The target is a DUF6314 domain-containing protein from Alteromonadaceae.

Target sequence: MNSNNSTGRDLETAATSGNGSPSCLEDFVGAWQLNRQILQSSGEAFLFKGQANFTWSDSHLLYHESGLVTAPDGRALQAERTYLWRQQASGKIDVLFDDNRYFHTFSTAEPRAEHLCGDDHYVVNYVIDHWPRWESTWQVTGPRKDYKMISLYQRA

Starting nanobody, numbered sequentially like the target: DVQLVESGGGLVQPGGSLRLSCAASGRTLSSDDMGWFRQAPGKAREFVVAITSGGTTYDAVSLEGRFTISRDNAKNTVYLQINSLRPEDTAVYYCASEALIDFGLALYDEGYRYWGQGTLVTVSS

The predicted pose of the binder on its target:
Amino acid sequence: MNSNNSTGRDLETAATSGNGSPSCLEDFVGAWQLNRQILQSSGEAFLFKGQANFTWSDSHLLYHESGLVTAPDGRALQAERTYLWRQQASGKIDVLFDDNRYFHTFSTAEPRAEHLCGDDHYVVNYVIDHWPRWESTWQVTGPRKDYKMISLYQRA
Amino acid sequence: DVQLVESGGGLVQPGGSLRLSCAASGRTLSSDDMGWFRQAPGKAREFVVAITSGGTTYDAVSLEGRFTISRDNAKNTVYLQINSLRPEDTAVYYCASEALIDFGLALYDEGYRYWGQGTLVTVSS
């Protein structure tokens, strides 16, 4: 297992960043540097390095990320993913897949959500109290899935 | 019962192009992410390319953009266009599906729930 990350440094959130929180969807607008670690239960880690952009499209933010995923054995893939973010009248934020199917809802007051996709259970926690640095952590479990995905965002 | 059936394989000359098809039954692919893998004789099965249900793609960097995935939801079918064929592209090509492909699992068989039986592509020099 010579490609495993043997330290926890890639999993650490930023120790010091801003001390505020976002108040609404507009606070996310713009470009973000994105660094992600995808930790398998085996101890192996995949690394993603890229960028994310939130841009207005009608009443939704179009979230687009793209970058390079590097496997522990050095294989690489160019990856991108698109989501739609919209704010409810209540202030909660819906996240939709790019074909408009529902994914999850969170709020800045309760920045946690769940999604059941077949037999797979997706749980996300957002850490948004050191704005404009923020992160998301997905815990994914299912018959064939058991991993944690940590995404760190900074203004580009 | 879910079936994925690849077709379009065969013998081609180096430098040529080929389009593979993967037709599904028992499941509507419009809400699935789809991938193509290949397995050359004596080698492990390897990731080629994937497409999300919304049409965005994941590409293996080592394949230098010669492989393009597309989907036709009306026909419940995905395609793999292979250009500038080389002898090392000789392999059995498999399509696979999953409701949501996660980045770290895209490269692995375990990231995909349903698999076809494969179609053989032979590139003769």

All structures and binding outcomes here were computed, and none was measured in an experiment.

The first trial, Gly104Arg/Leu107Tyr, scored far below the starting design in predicted binding. Both swaps enlarged side chains in the binder's CDR3 loop. Arg104 reached the target's Phe46 and Tyr147, while Tyr107 added Phe46, Ala71 and Arg75 to leucine's contact with Leu77. But the nanobody moved, and its Asp33 lost a salt bridge to the target's Arg81, suggesting that the extra bulk fitted only at a cost elsewhere.

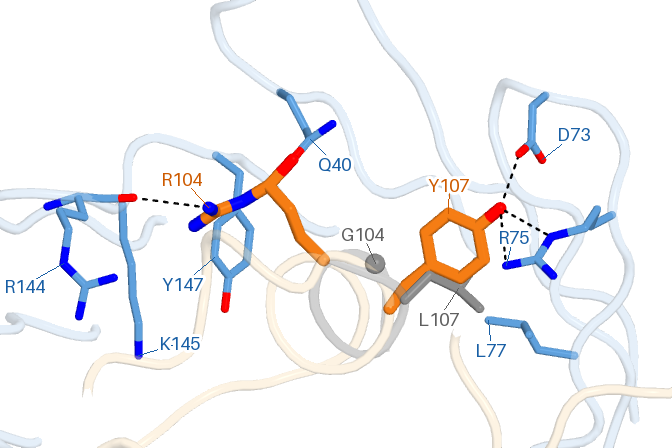
Gly104Arg/Leu107Tyr with target Arg75, Leu77 and Tyr147, showing old side chains in gray, new ones in orange and target residues in blue. Dashes in these pictures mark polar contacts in a single prediction; some don't hold up in repeat predictions, and the text doesn't count them.

Judged against the start, Ser31Thr/Phe103Gly/Gly111Asp had a firmer predicted hold and became the running best. The binder's Phe103 had lain against six target residues, including the charged Arg36, Glu65 and Arg81, whereas glycine only grazed Ile38. Thr31 in CDR1 traded the target's Arg101 for a faint touch on Cys117, and Asp111 found no lasting partner. The nanobody settled differently, perhaps freed by losing the ring, though no single swap could be credited.

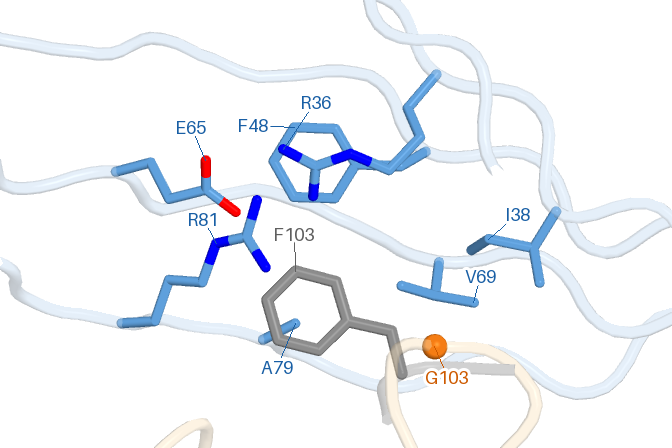
Phe103Gly with target Arg36, Ile38, Phe48, Glu65 and Arg81.

Asp102Met/Glu110Tyr brought a loss in predicted affinity. The binder's Asp102 had rested against the target's Tyr147, but methionine only brushed that residue and several others. Position 110 made no lasting contact either way. The longer, uncharged side chain at 102 may have been a poorer fit.

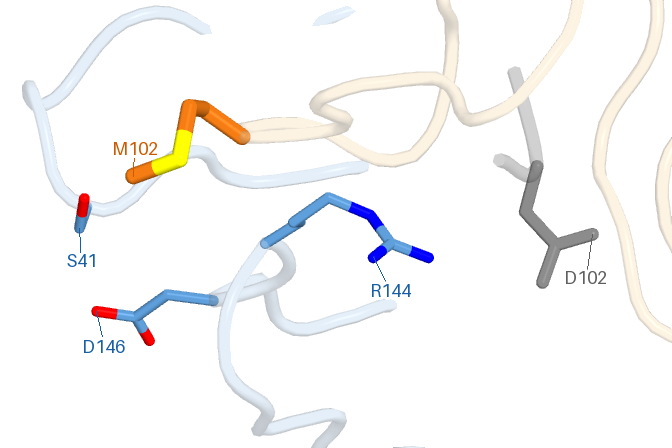
Asp102Met with target Ser41, Arg144 and Asp146, the old binder superimposed on the new pose.

Predicted binding improved under Thr52Ser/Ala99Gly, and both swaps were kept. Neither position, one in CDR2 and one in CDR3, consistently touched the target before or after. Each lost a methyl group, which might have let the loops relax, but the contacts did not explain the gain.

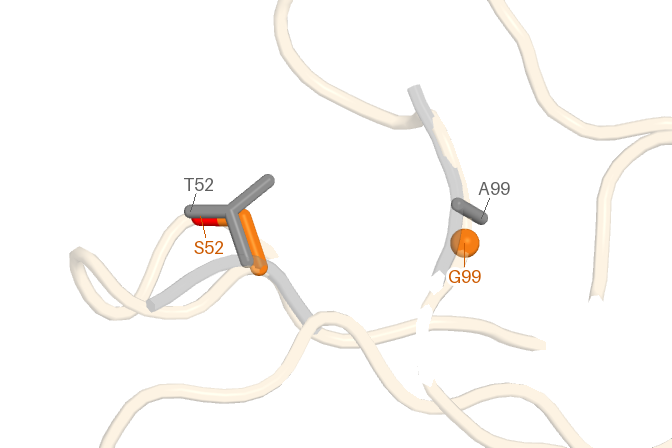
Thr52Ser/Ala99Gly, with no target residue close enough to draw.

Scoring placed Thr56Ser/Leu100Ile/Asp109Ser about level with the running best in predicted binding, so it was set aside. Ser56 kept threonine's contact with the target's Arg81, and position 109 stayed clear of the interface. Ile100 retained the target's Arg144 but let go of Lys145, while the binder's Glu98 lost its salt bridge to Arg144.

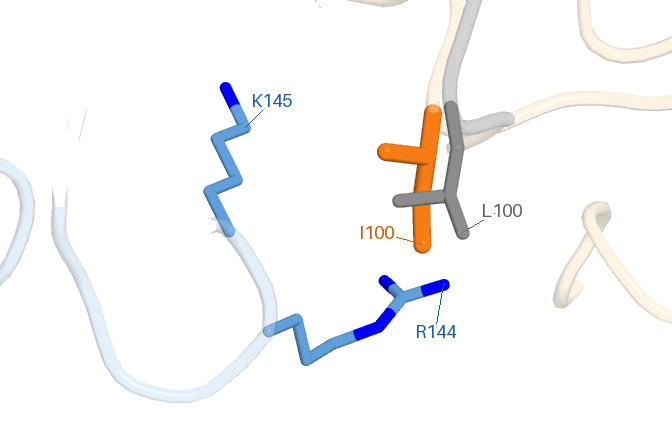
Leu100Ile with target Arg144 and Lys145.

With just Thr56Ser/Leu100Ile, the modelled hold was again neither firmer nor looser than the running best's. The contacts changed much as before, and the binder's Asp111 gained a backbone hydrogen bond with the target's Arg144. Comparing the two trials suggested that Asp109Ser made little difference here.

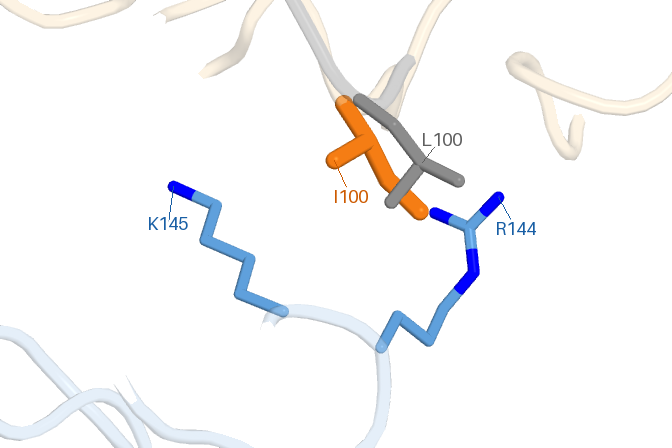
Leu100Ile, in the two-swap variant, with target Arg144 and Lys145.

Ser30Ala/Gly103Leu/Leu107Val lowered the predicted affinity. Gly103 had made a backbone hydrogen bond with the target's Gln40. Leucine instead nestled among the target's own Phe103, Tyr122, Trp138 and Tyr147. Val107 exchanged Arg75 and Leu77 for Phe46, and Ala30 lost a light touch on Arg101. An aromatic cluster would normally suit leucine, but reaching it may have drawn CDR3 out of a better arrangement.

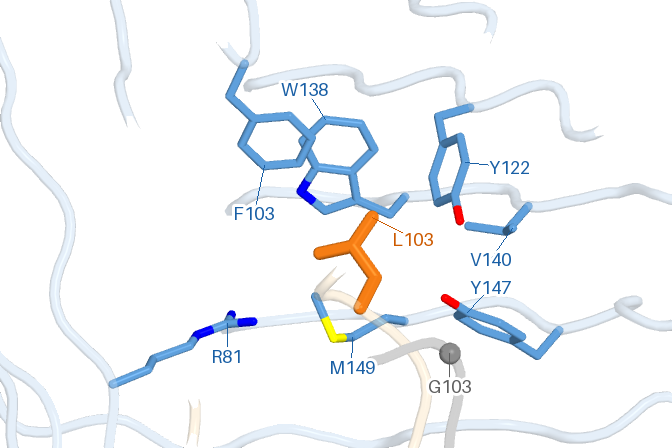
Gly103Leu with target Phe103, Tyr122, Trp138 and Tyr147, the old binder superimposed on the new pose.

Modelled binding was roughly preserved under Tyr58Val/Tyr108Glu, leaving the running best unchanged. Val58 in CDR2 kept the target's Leu77 but no longer reached Ala79. Glu108 replaced tyrosine's hydrogen bond to the target's Asp73 with a salt bridge to Arg75. It also put its negative charge near Asp73, so attraction and repulsion may have cancelled.

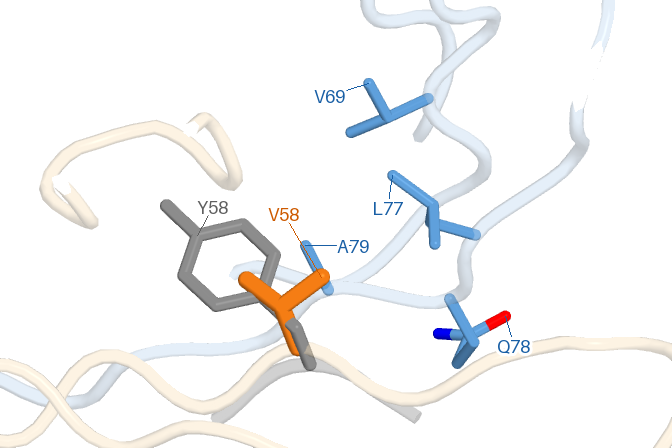
Tyr58Val with target Val69, Leu77, Gln78 and Ala79.

Leu100Ile/Ile101Val ranked above the running best in predicted binding and replaced it. This time Ile100 kept the target's Arg144 and Lys145 and added Tyr147, while position 101 remained out of contact. The binder's Asp33 gained a salt bridge to Lys145 and its Thr31 settled against Cys117, although Glu98 lost its bridge to Arg144. Since Ile100 had brought no gain alongside Ser56, the smaller neighbour at 101 may have helped seat it.

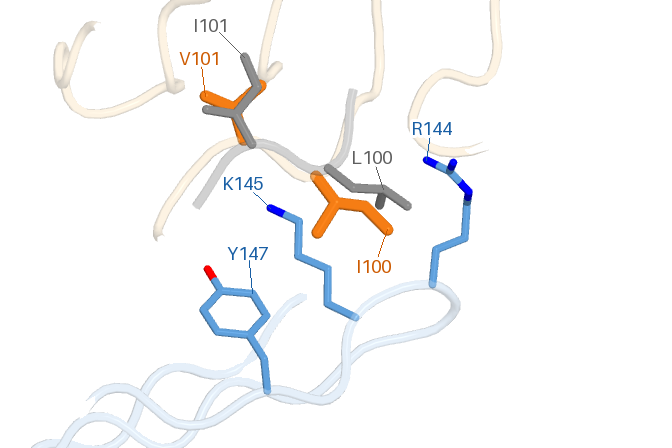
Leu100Ile/Ile101Val with target Arg144, Lys145 and Tyr147.

The predicted grip of Ser30Asp/Gly55Lys/Asp59Ile was about the same as the running best's, and it was not kept. Lys55 formed a salt bridge with the target's Asp98, but Asp30 lost serine's backbone hydrogen bond with Arg101, and the binder's Val61 lost one with Ala76. Ile59 preserved the backbone pairing with the target's Gln78, which needs no particular side chain. Gains and losses apparently balanced.

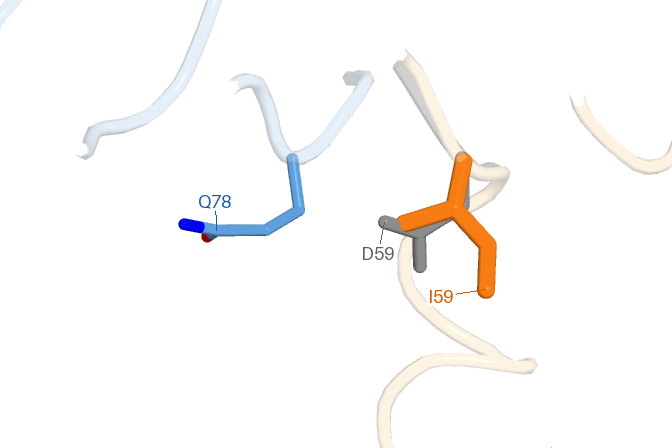
Asp59Ile with target Gln78.

Thr57Ser/Asp102Leu gave a large loss in predicted affinity. Ser57 gave up threonine's backbone pairing with the target's Glu80. Where Asp102 had only skimmed the surface, leucine entered the target's aromatic cluster and also met Met149. The nanobody shifted, breaking the bridge from its Asp33 to the target's Lys145, though one to Arg81 formed. Either the lost pairing or the new bulk could have been responsible.

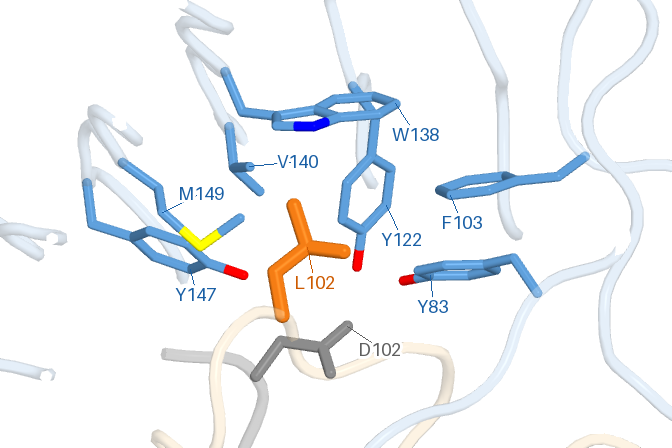
Asp102Leu with target Phe103, Tyr122, Trp138, Tyr147 and Met149.

Computed binding was impaired under Thr56Ser/Gly103Tyr. Ser56 added a hydrogen bond to the target's Arg81, and Tyr103 leaned on Tyr122 and Tyr147, where glycine had made only glancing contacts elsewhere. The binder's Thr31 came away from the target's Cys117. Because Ser56 had appeared in two neutral variants, the large side chain at 103 was the likelier cause.

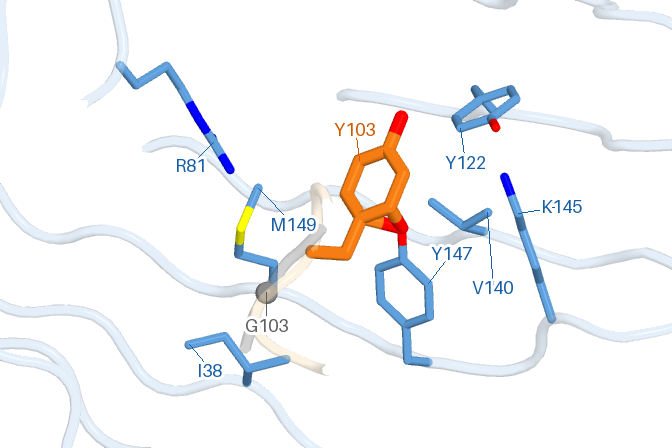
Gly103Tyr with target Ile38, Arg81, Tyr122 and Tyr147.

Asp109Ser/Tyr112Trp came out ahead in predicted binding and became the running best. Position 109 still had no partner, and Trp112 only grazed the target's Arg144, as tyrosine had. Nearby, the binder's Tyr108 traded its hydrogen bond with Asp73 for contact with Phe46, and its Arg113 came to rest against Arg144. The benefit was probably indirect, through the shape of CDR3.

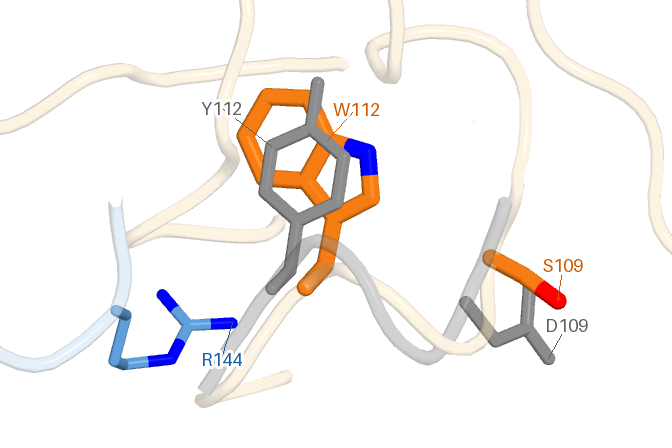
Asp109Ser/Tyr112Trp with target Arg144.

Against the running best, Gly104Lys/Tyr108Val had a far looser predicted hold. Lys104 made only fleeting contacts, like the glycine it replaced, and Val108 lost tyrosine's contact with the target's Phe46. The binder's Ile100 also left Tyr147, and its Val61 lost the backbone bond with Ala76. As in the first trial, a long, positive side chain at 104 may have disturbed the loop, though neither trial isolated it.

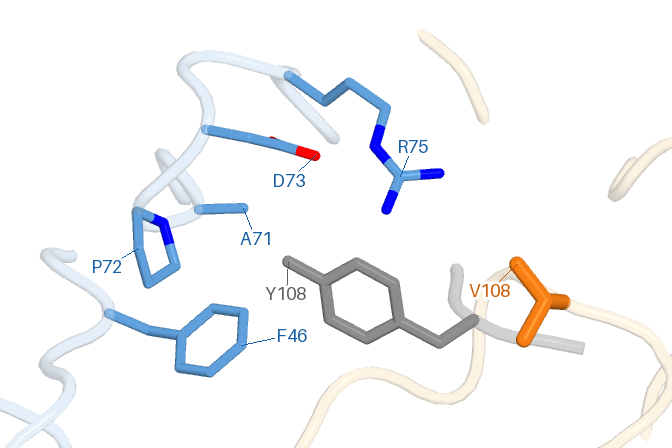
Tyr108Val with target Phe46, Ala71, Pro72, Asp73 and Arg75.

Asp33Phe/Gly54Arg/Tyr108His caused a steep drop in predicted affinity. Phe33 forfeited the salt bridge to the target's Lys145, and His108 lost Phe46. Arg54 reached from CDR2 into the aromatic cluster and hydrogen-bonded to Tyr147, but brought its positive charge close to the target's Arg81. The binder's Ser30 and Ser53 both lost backbone hydrogen bonds with Arg101. Repulsion and lost anchors plausibly outweighed the new contacts.

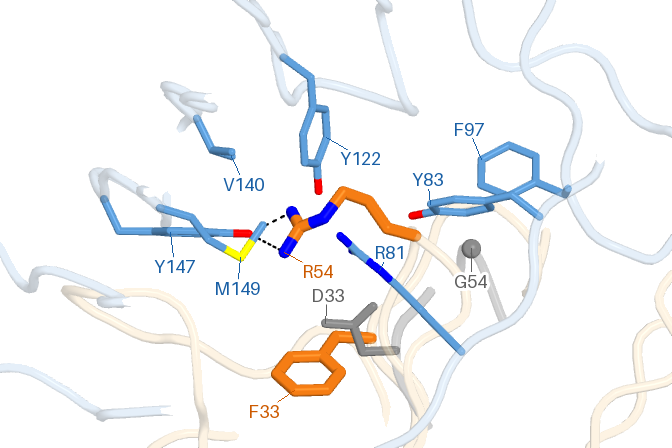
Asp33Phe/Gly54Arg with target Arg81, Phe97, Tyr122 and Tyr147.

The best design overall carried Ser31Thr/Thr52Ser/Ala99Gly/Leu100Ile/Ile101Val/Phe103Gly/Asp109Ser/Gly111Asp/Tyr112Trp. It was predicted to bind far better than the start, with a confidently modelled interface.

Final sequence: DVQLVESGGGLVQPGGSLRLSCAASGRTLSTDDMGWFRQAPGKAREFVVAISSGGTTYDAVSLEGRFTISRDNAKNTVYLQINSLRPEDTAVYYCASEGIVDGGLALYSEDWRYWGQGTLVTVSS

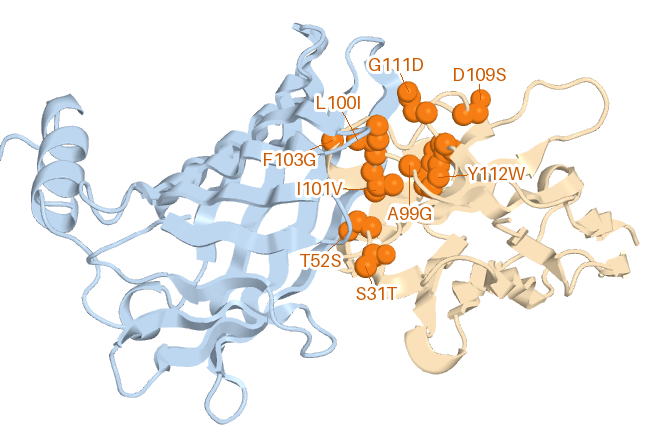
The whole final complex, with the target pale blue, the binder pale orange and side chains that differ from the start as orange spheres.

The predictions favored a binder that paired its backbone with the target's strand, through binder Thr57, Asp59 and Val61 against target Glu80, Gln78 and Ala76. Nonpolar and aromatic side chains covered the neighbouring surface: binder Phe47, Tyr58 and Leu107 on target Leu77, and binder Leu105 and Tyr108 on target Phe46. Positions 58, 59 and 108 showed some tolerance for change. The target's basic residues were met by acidic or hydrogen-bonding partners, with binder Asp33 at Lys145, Glu98 at Arg144, and Ser30 and Ser53 at Arg101. A branched, nonpolar Ile100 lay against the target's Lys145 and Tyr147.

The predictions also favored a compact CDR3, with aspartate at 102 and glycine at 103 and 104. They argued against long, positive side chains at binder positions 54 and 104, and against filling the target's aromatic cluster around Tyr122. Every variant that pushed a larger side chain into it fared worse, although each also carried other swaps.